Engineer: The target is a CMP/dCMP-type deaminase domain-containing protein: MTMNQRPSRPLTLMEVAELYAKRSTCSRAHVGVVIAHEGRILSTGYNGSPAGMPHCNHSDDPPDYPGCRTAVHAEANAIAFAAKHGIRLSDAELYTTFSPCLPCAQLIINAGICTVYIRNEYRTRDGEDLLEAASIDIIRV

The starting binder is a nanobody, numbered sequentially along its chain: QVQLVESGGGLVQAGGSLRLSCAASGSLDDISVVGWYRQAPGKQRELVAAILMGGPEAYADSVKGRFTLSRDNAKNTVYLQMNSLKPEDTAVYYCNVIYGGEYWGQGTQVTVSS

Where do they meet?

Analyst: The nanobody's CDR2 and framework cover a target helix bearing E15, V16, L19, Y20, K22 and R23. CDR1 and CDR3 reach the target's strand at R40 and I41, and CDR3 also meets its loop at R6. Structures and effects here are computed: a prediction, not an assay, decides each outcome. Every variant changes the binder and is compared with the reference, the best design so far.

Engineer: In CDR2, A58 nestles against the target's L19, Y20 and R23. Is A58L a gain-of-affinity substitution?

Analyst: No, predicted affinity falls sharply, and no reliable binding pose emerges. Alanine's methyl probably fills the available space, leaving no room for leucine against the helix.

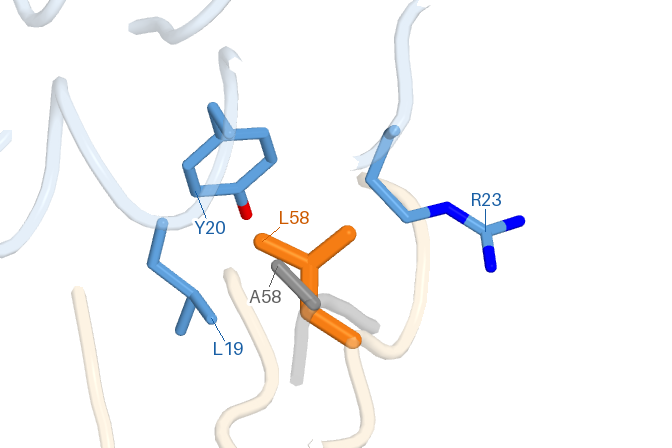
A58L beside target L19, Y20 and R23, with the old side chain gray, the new one orange and target residues blue. Here and below, any dashes link polar atoms that lie close in one sampled model; the discussion ignores those that don't recur across predictions.

Engineer: G55, also in CDR2, only grazes the target's F81. What's G55E likely to do to binding?

Analyst: Likely diminish it. The model cannot place this variant with confidence, so there are no contacts to explain why.

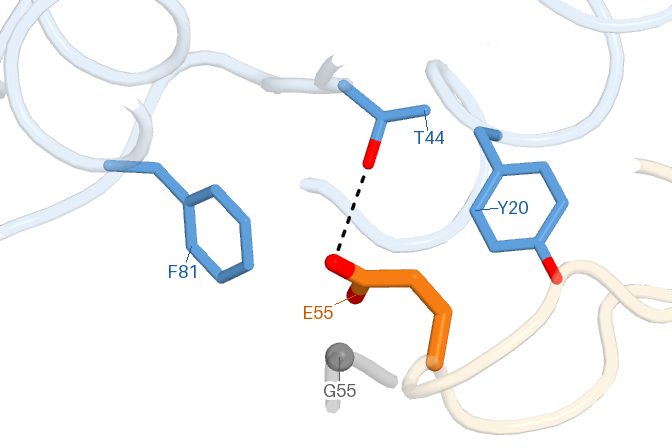
G55E with target Y20, T44 and F81.

Engineer: The backbone of CDR2's E57 hydrogen-bonds to the target's R23. Is E57D a help, a hindrance, or neither?

Analyst: A large predicted hindrance, with no dependable pose. Aspartate keeps the charge but holds it one carbon closer to the main chain, which might disturb the local backbone shape.

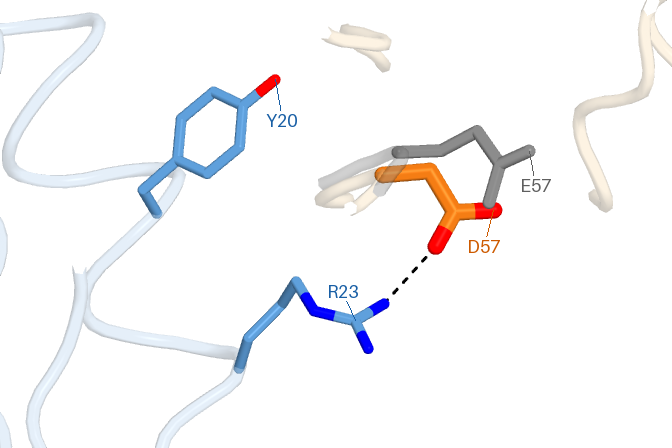
E57D with target Y20 and R23.

Engineer: Y59 in CDR2 brushes the target's L19 and K22. Does Y59V gain affinity?

Analyst: No, computed affinity drops and the pose becomes uncertain. Such light contacts hardly explain that; the aromatic ring may support the nanobody's own structure.

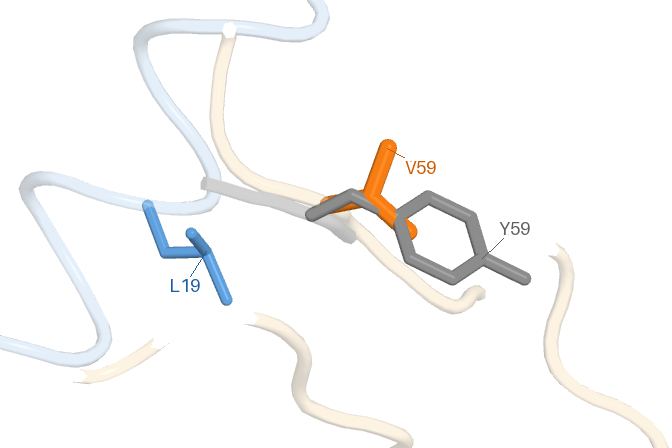
Y59V with target L19.

Engineer: CDR2's L52 rests on the target's T44 and F81, and its backbone bonds to Y20. What should L52I do to binding?

Analyst: Likely enhance it. I52 keeps the backbone bond and the T44 contact, but packs against Y20 in place of F81. Branching nearer the backbone may suit this hydrophobic patch. The L52I variant becomes the reference.

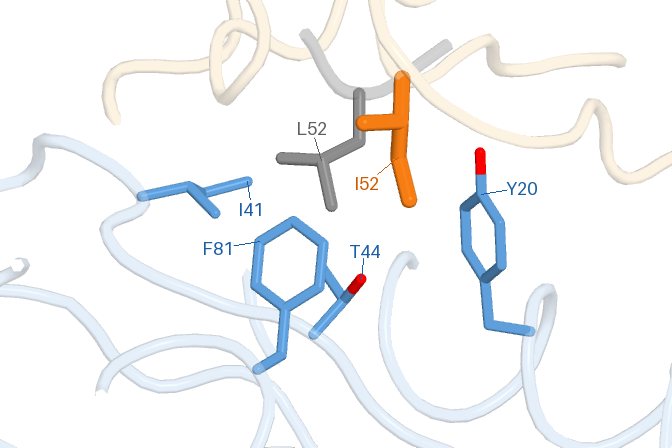
L52I with target Y20, I41, T44 and F81.

Engineer: On this reference, E57 still has its backbone bond to the target's R23. What's your verdict on E57D here?

Analyst: A major hindrance in the prediction, again without a trustworthy pose. L52I evidently does not make the shorter side chain acceptable.

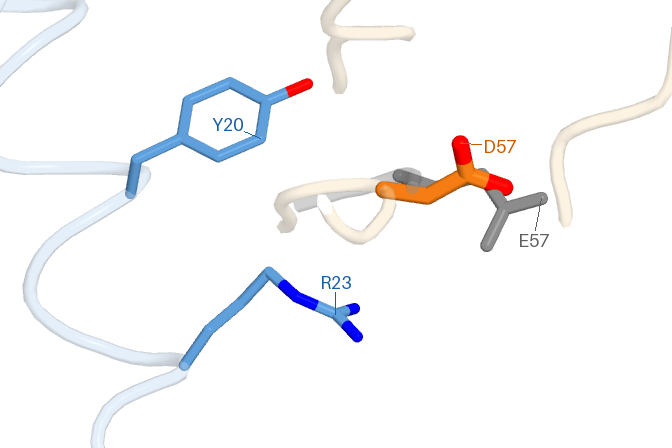
E57D laid onto the earlier design's pose, with target Y20 and R23.

Engineer: In CDR3, Y99 now only skims the target's R9, G39 and R40, and G101 has no steady contact. Does Y99N/G101Q raise affinity?

Analyst: Yes, predicted affinity improves, and the pose shifts. N99 makes a backbone hydrogen bond to the target's R40, while Q101 lightly touches its Q5 through S8. The binder's Y37 gains a hydrogen bond to target E15, and its G100 pairs backbone to backbone with target G39. Binder I98 leaves the target's V16 and I41 for T12.

The gain may come from this reseating, but neither change can be credited alone. Both enter the reference.

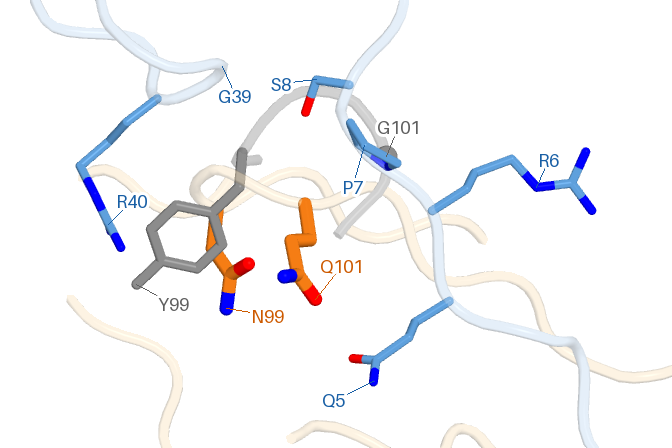
Y99N/G101Q with target Q5, R6, P7, S8, G39 and R40.

Engineer: G55 has no consistent target contact in this pose. What's G55E likely to do now?

Analyst: Likely strengthen binding. E55 lies against the target's Y20 and hydrogen-bonds to T44, although the binder's K64 loses its bond to the backbone of target K22. The same change hurt the starting design, so the intervening changes probably position glutamate where its carbon chain and carboxylate both find partners. G55E is carried forward.

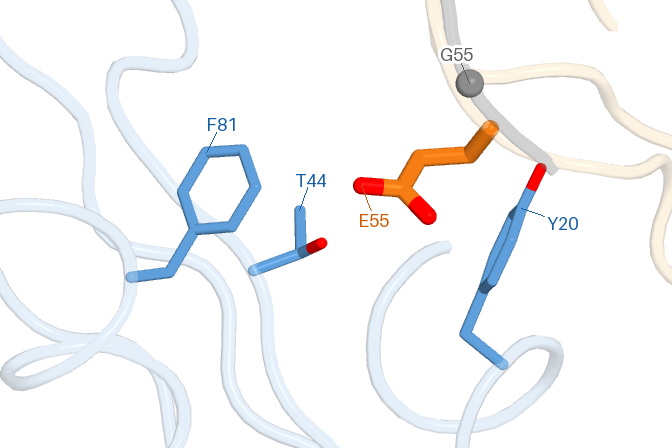
G55E with target Y20, T44 and F81.

Engineer: E57 still bonds through its backbone to the target's R23. Would E57R help, hinder, or do neither?

Analyst: It is predicted to hinder severely, even though that bond survives. In CDR3, G100 loses its pairing with target G39, and N99 trades its backbone bond to target R40 for a side-chain one. A positive charge near the target's R23 may be unwelcome, but aspartate also fares badly, so charge alone cannot explain the preference for glutamate.

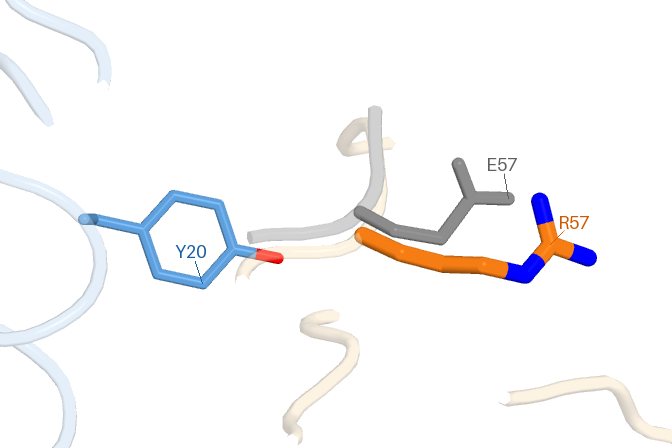
E57R with target Y20.

Engineer: CDR1's V33 packs against the target's V16 and I41, and A58 against its L19, Y20 and R23. Is V33L/A58L a gain in affinity?

Analyst: No, modelled affinity is far lower, with no settled pose. Crowding at position 58 could account for that, so V33L itself cannot be judged.

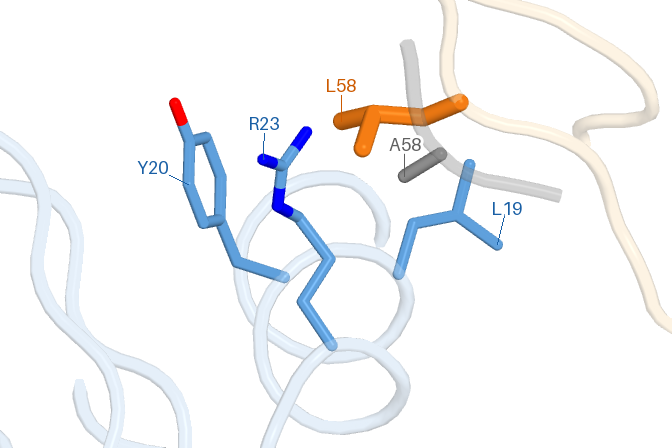
The A58L change with target L19, Y20 and R23.

Engineer: I52 now touches the target's V16, Y20, I41 and T44, with A58 still against the helix. What would I52V/A58L do to binding?

Analyst: Likely weaken it greatly; no convincing complex forms. Trimming position 52 does not compensate for enlarging 58, and valine's own effect is unknown.

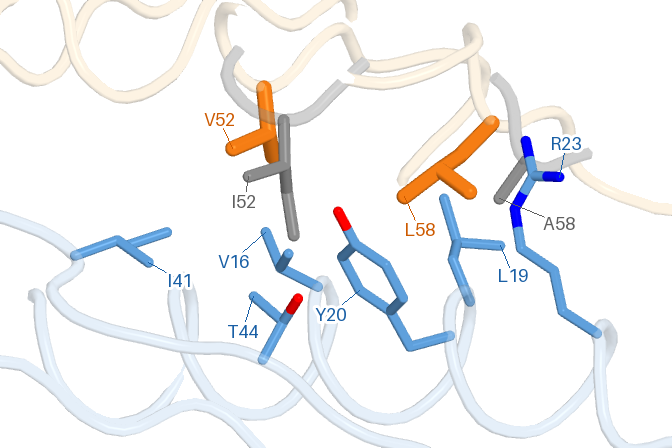
I52V/A58L with target V16, L19, Y20, R23, I41 and T44.

Engineer: And your verdict on A58L alone in this reference, where alanine still meets the target's L19, Y20 and R23?

Analyst: A large computed hindrance, with no reliable pose. The space seems just as tight as in the starting design.

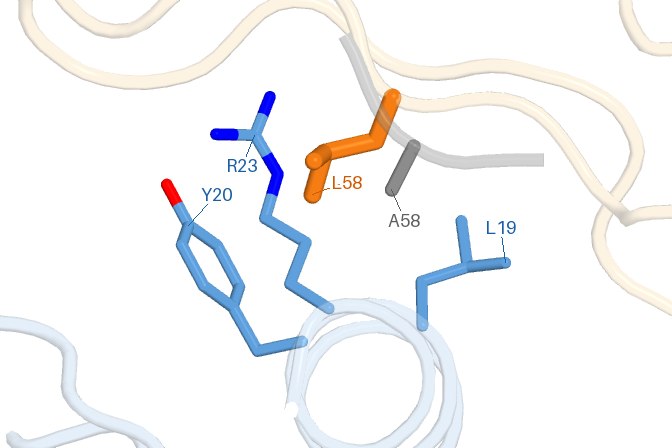
A58L with target L19, Y20 and R23.

Engineer: CDR3's I98 leans on the target's T12, and A58 keeps those same helix contacts. Does A58L/I98L improve affinity?

Analyst: No, expected affinity drops steeply and the pose is unresolved. Since A58L does that unaided, the pair says little about I98L.

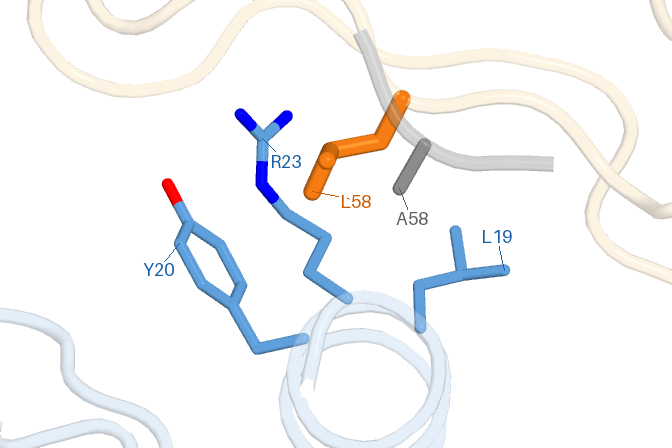
The A58L change with target L19, Y20 and R23.

Engineer: What is I98L likely to do by itself, at that contact with the target's T12?

Analyst: Likely nothing much. L98 packs against T12 just as isoleucine does, suggesting that this spot accepts either branching pattern. The reference keeps I98.

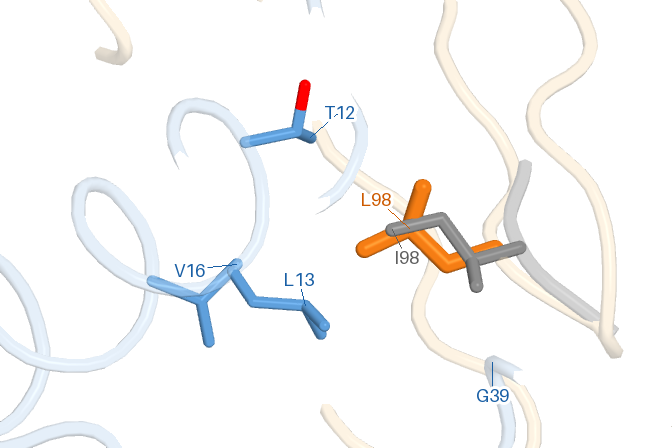
I98L with target T12, L13, V16 and G39.

Engineer: G100 in CDR3 makes backbone hydrogen bonds to the target's R9 and G39. Is G100F a help, a hindrance, or neither?

Analyst: A serious predicted hindrance. Both bonds vanish, and F100 makes only glancing contact with the target's R9, E38, G39 and R40. The binder's D30 and N99 also lose their backbone bonds to R40. Glycine probably allows a close approach that a bulky ring prevents.

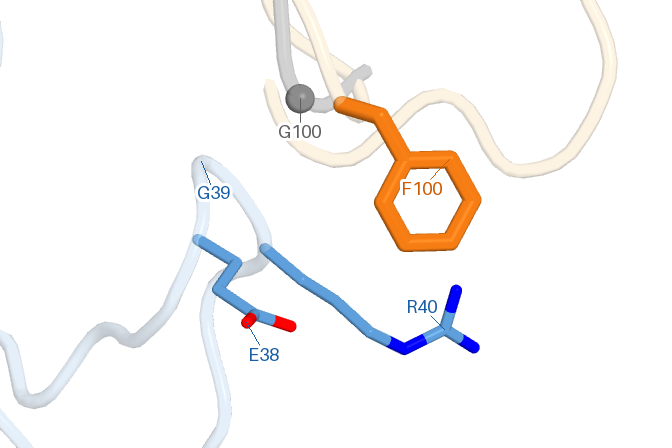
G100F with target E38, G39 and R40.

Engineer: N99 bonds through its backbone to the target's R40, while A58 sits against the helix. Does A58L/N99D gain affinity?

Analyst: No, predicted affinity is much reduced, and the binder has no credible placement. Aspartate near an arginine is chemically plausible, but the probable crowding from A58L masks any effect it has.

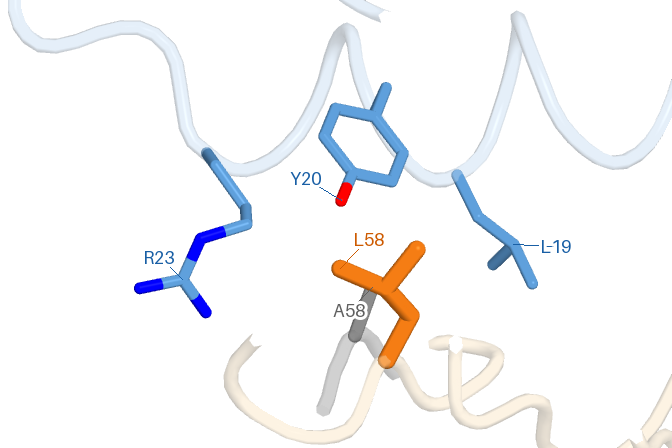
The A58L change with target L19, Y20 and R23.

Engineer: CDR1's D30 also has a backbone bond to the target's R40. What's D30W likely to do to binding?

Analyst: Likely diminish it. W30 packs against R40, but the backbone bonds to that arginine from both position 30 and N99 disappear. The ring's contact apparently cannot repay those losses, and removing a negative charge near R40 may add to the cost.

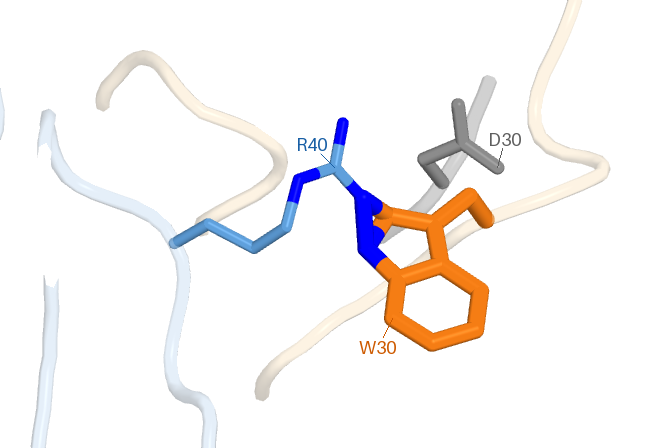
D30W with target R40.

Engineer: CDR3's E102 packs against the target's R9 and T12, hydrogen-bonds to T12, and bonds through its backbone to R6. Your verdict on E102T?

Analyst: A hindrance, by the prediction. T102 retains only a faint contact with R9. Threonine presumably lacks the reach, and the charge, that suit glutamate to this arginine-rich stretch.

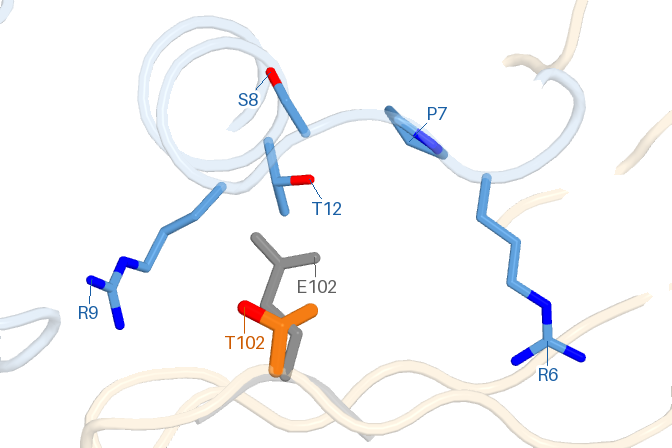
E102T with target R6, P7, S8, R9 and T12.

Engineer: Which design comes out best overall?

Analyst: The one carrying L52I/G55E/Y99N/G101Q: QVQLVESGGGLVQAGGSLRLSCAASGSLDDISVVGWYRQAPGKQRELVAAIIMGEPEAYADSVKGRFTLSRDNAKNTVYLQMNSLKPEDTAVYYCNVINGQEYWGQGTQVTVSS

It is predicted to bind far better than the start, with moderate confidence in the modelled interface.

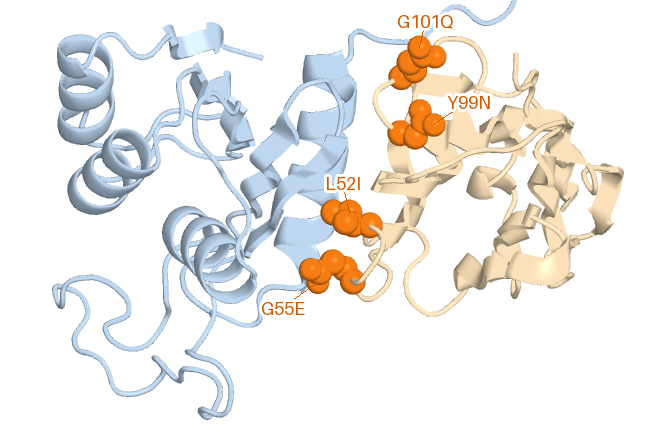
The whole final complex, with the target pale blue, the binder pale orange and side chains that differ from the start as orange spheres.

Engineer: So what does this target want from a binder?

Analyst: The predictions favor a close CDR2 fit against the target's L19, Y20 and R23. That means small alanine at 58, isoleucine at 52, glutamate at 57 and the tyrosine kept at 59. Glutamate at 55 reaches the target's Y20 and T44, but helps only with the other retained changes present.

They also favor backbone hydrogen bonds from the binder's D30, N99 and G100 to the target's G39 and R40, with N99 and Q101 supported only as a pair. Position 102 suits a long acidic side chain near target R9 and T12, while 98 takes isoleucine or leucine. The binder's S32, V33, Y37, L47, P56, D61 and W104 complete the interface, though none is changed on its own.

They argue against bulk at 58 or 100, aspartate or arginine at 57, valine at 59, tryptophan at 30 and threonine at 102.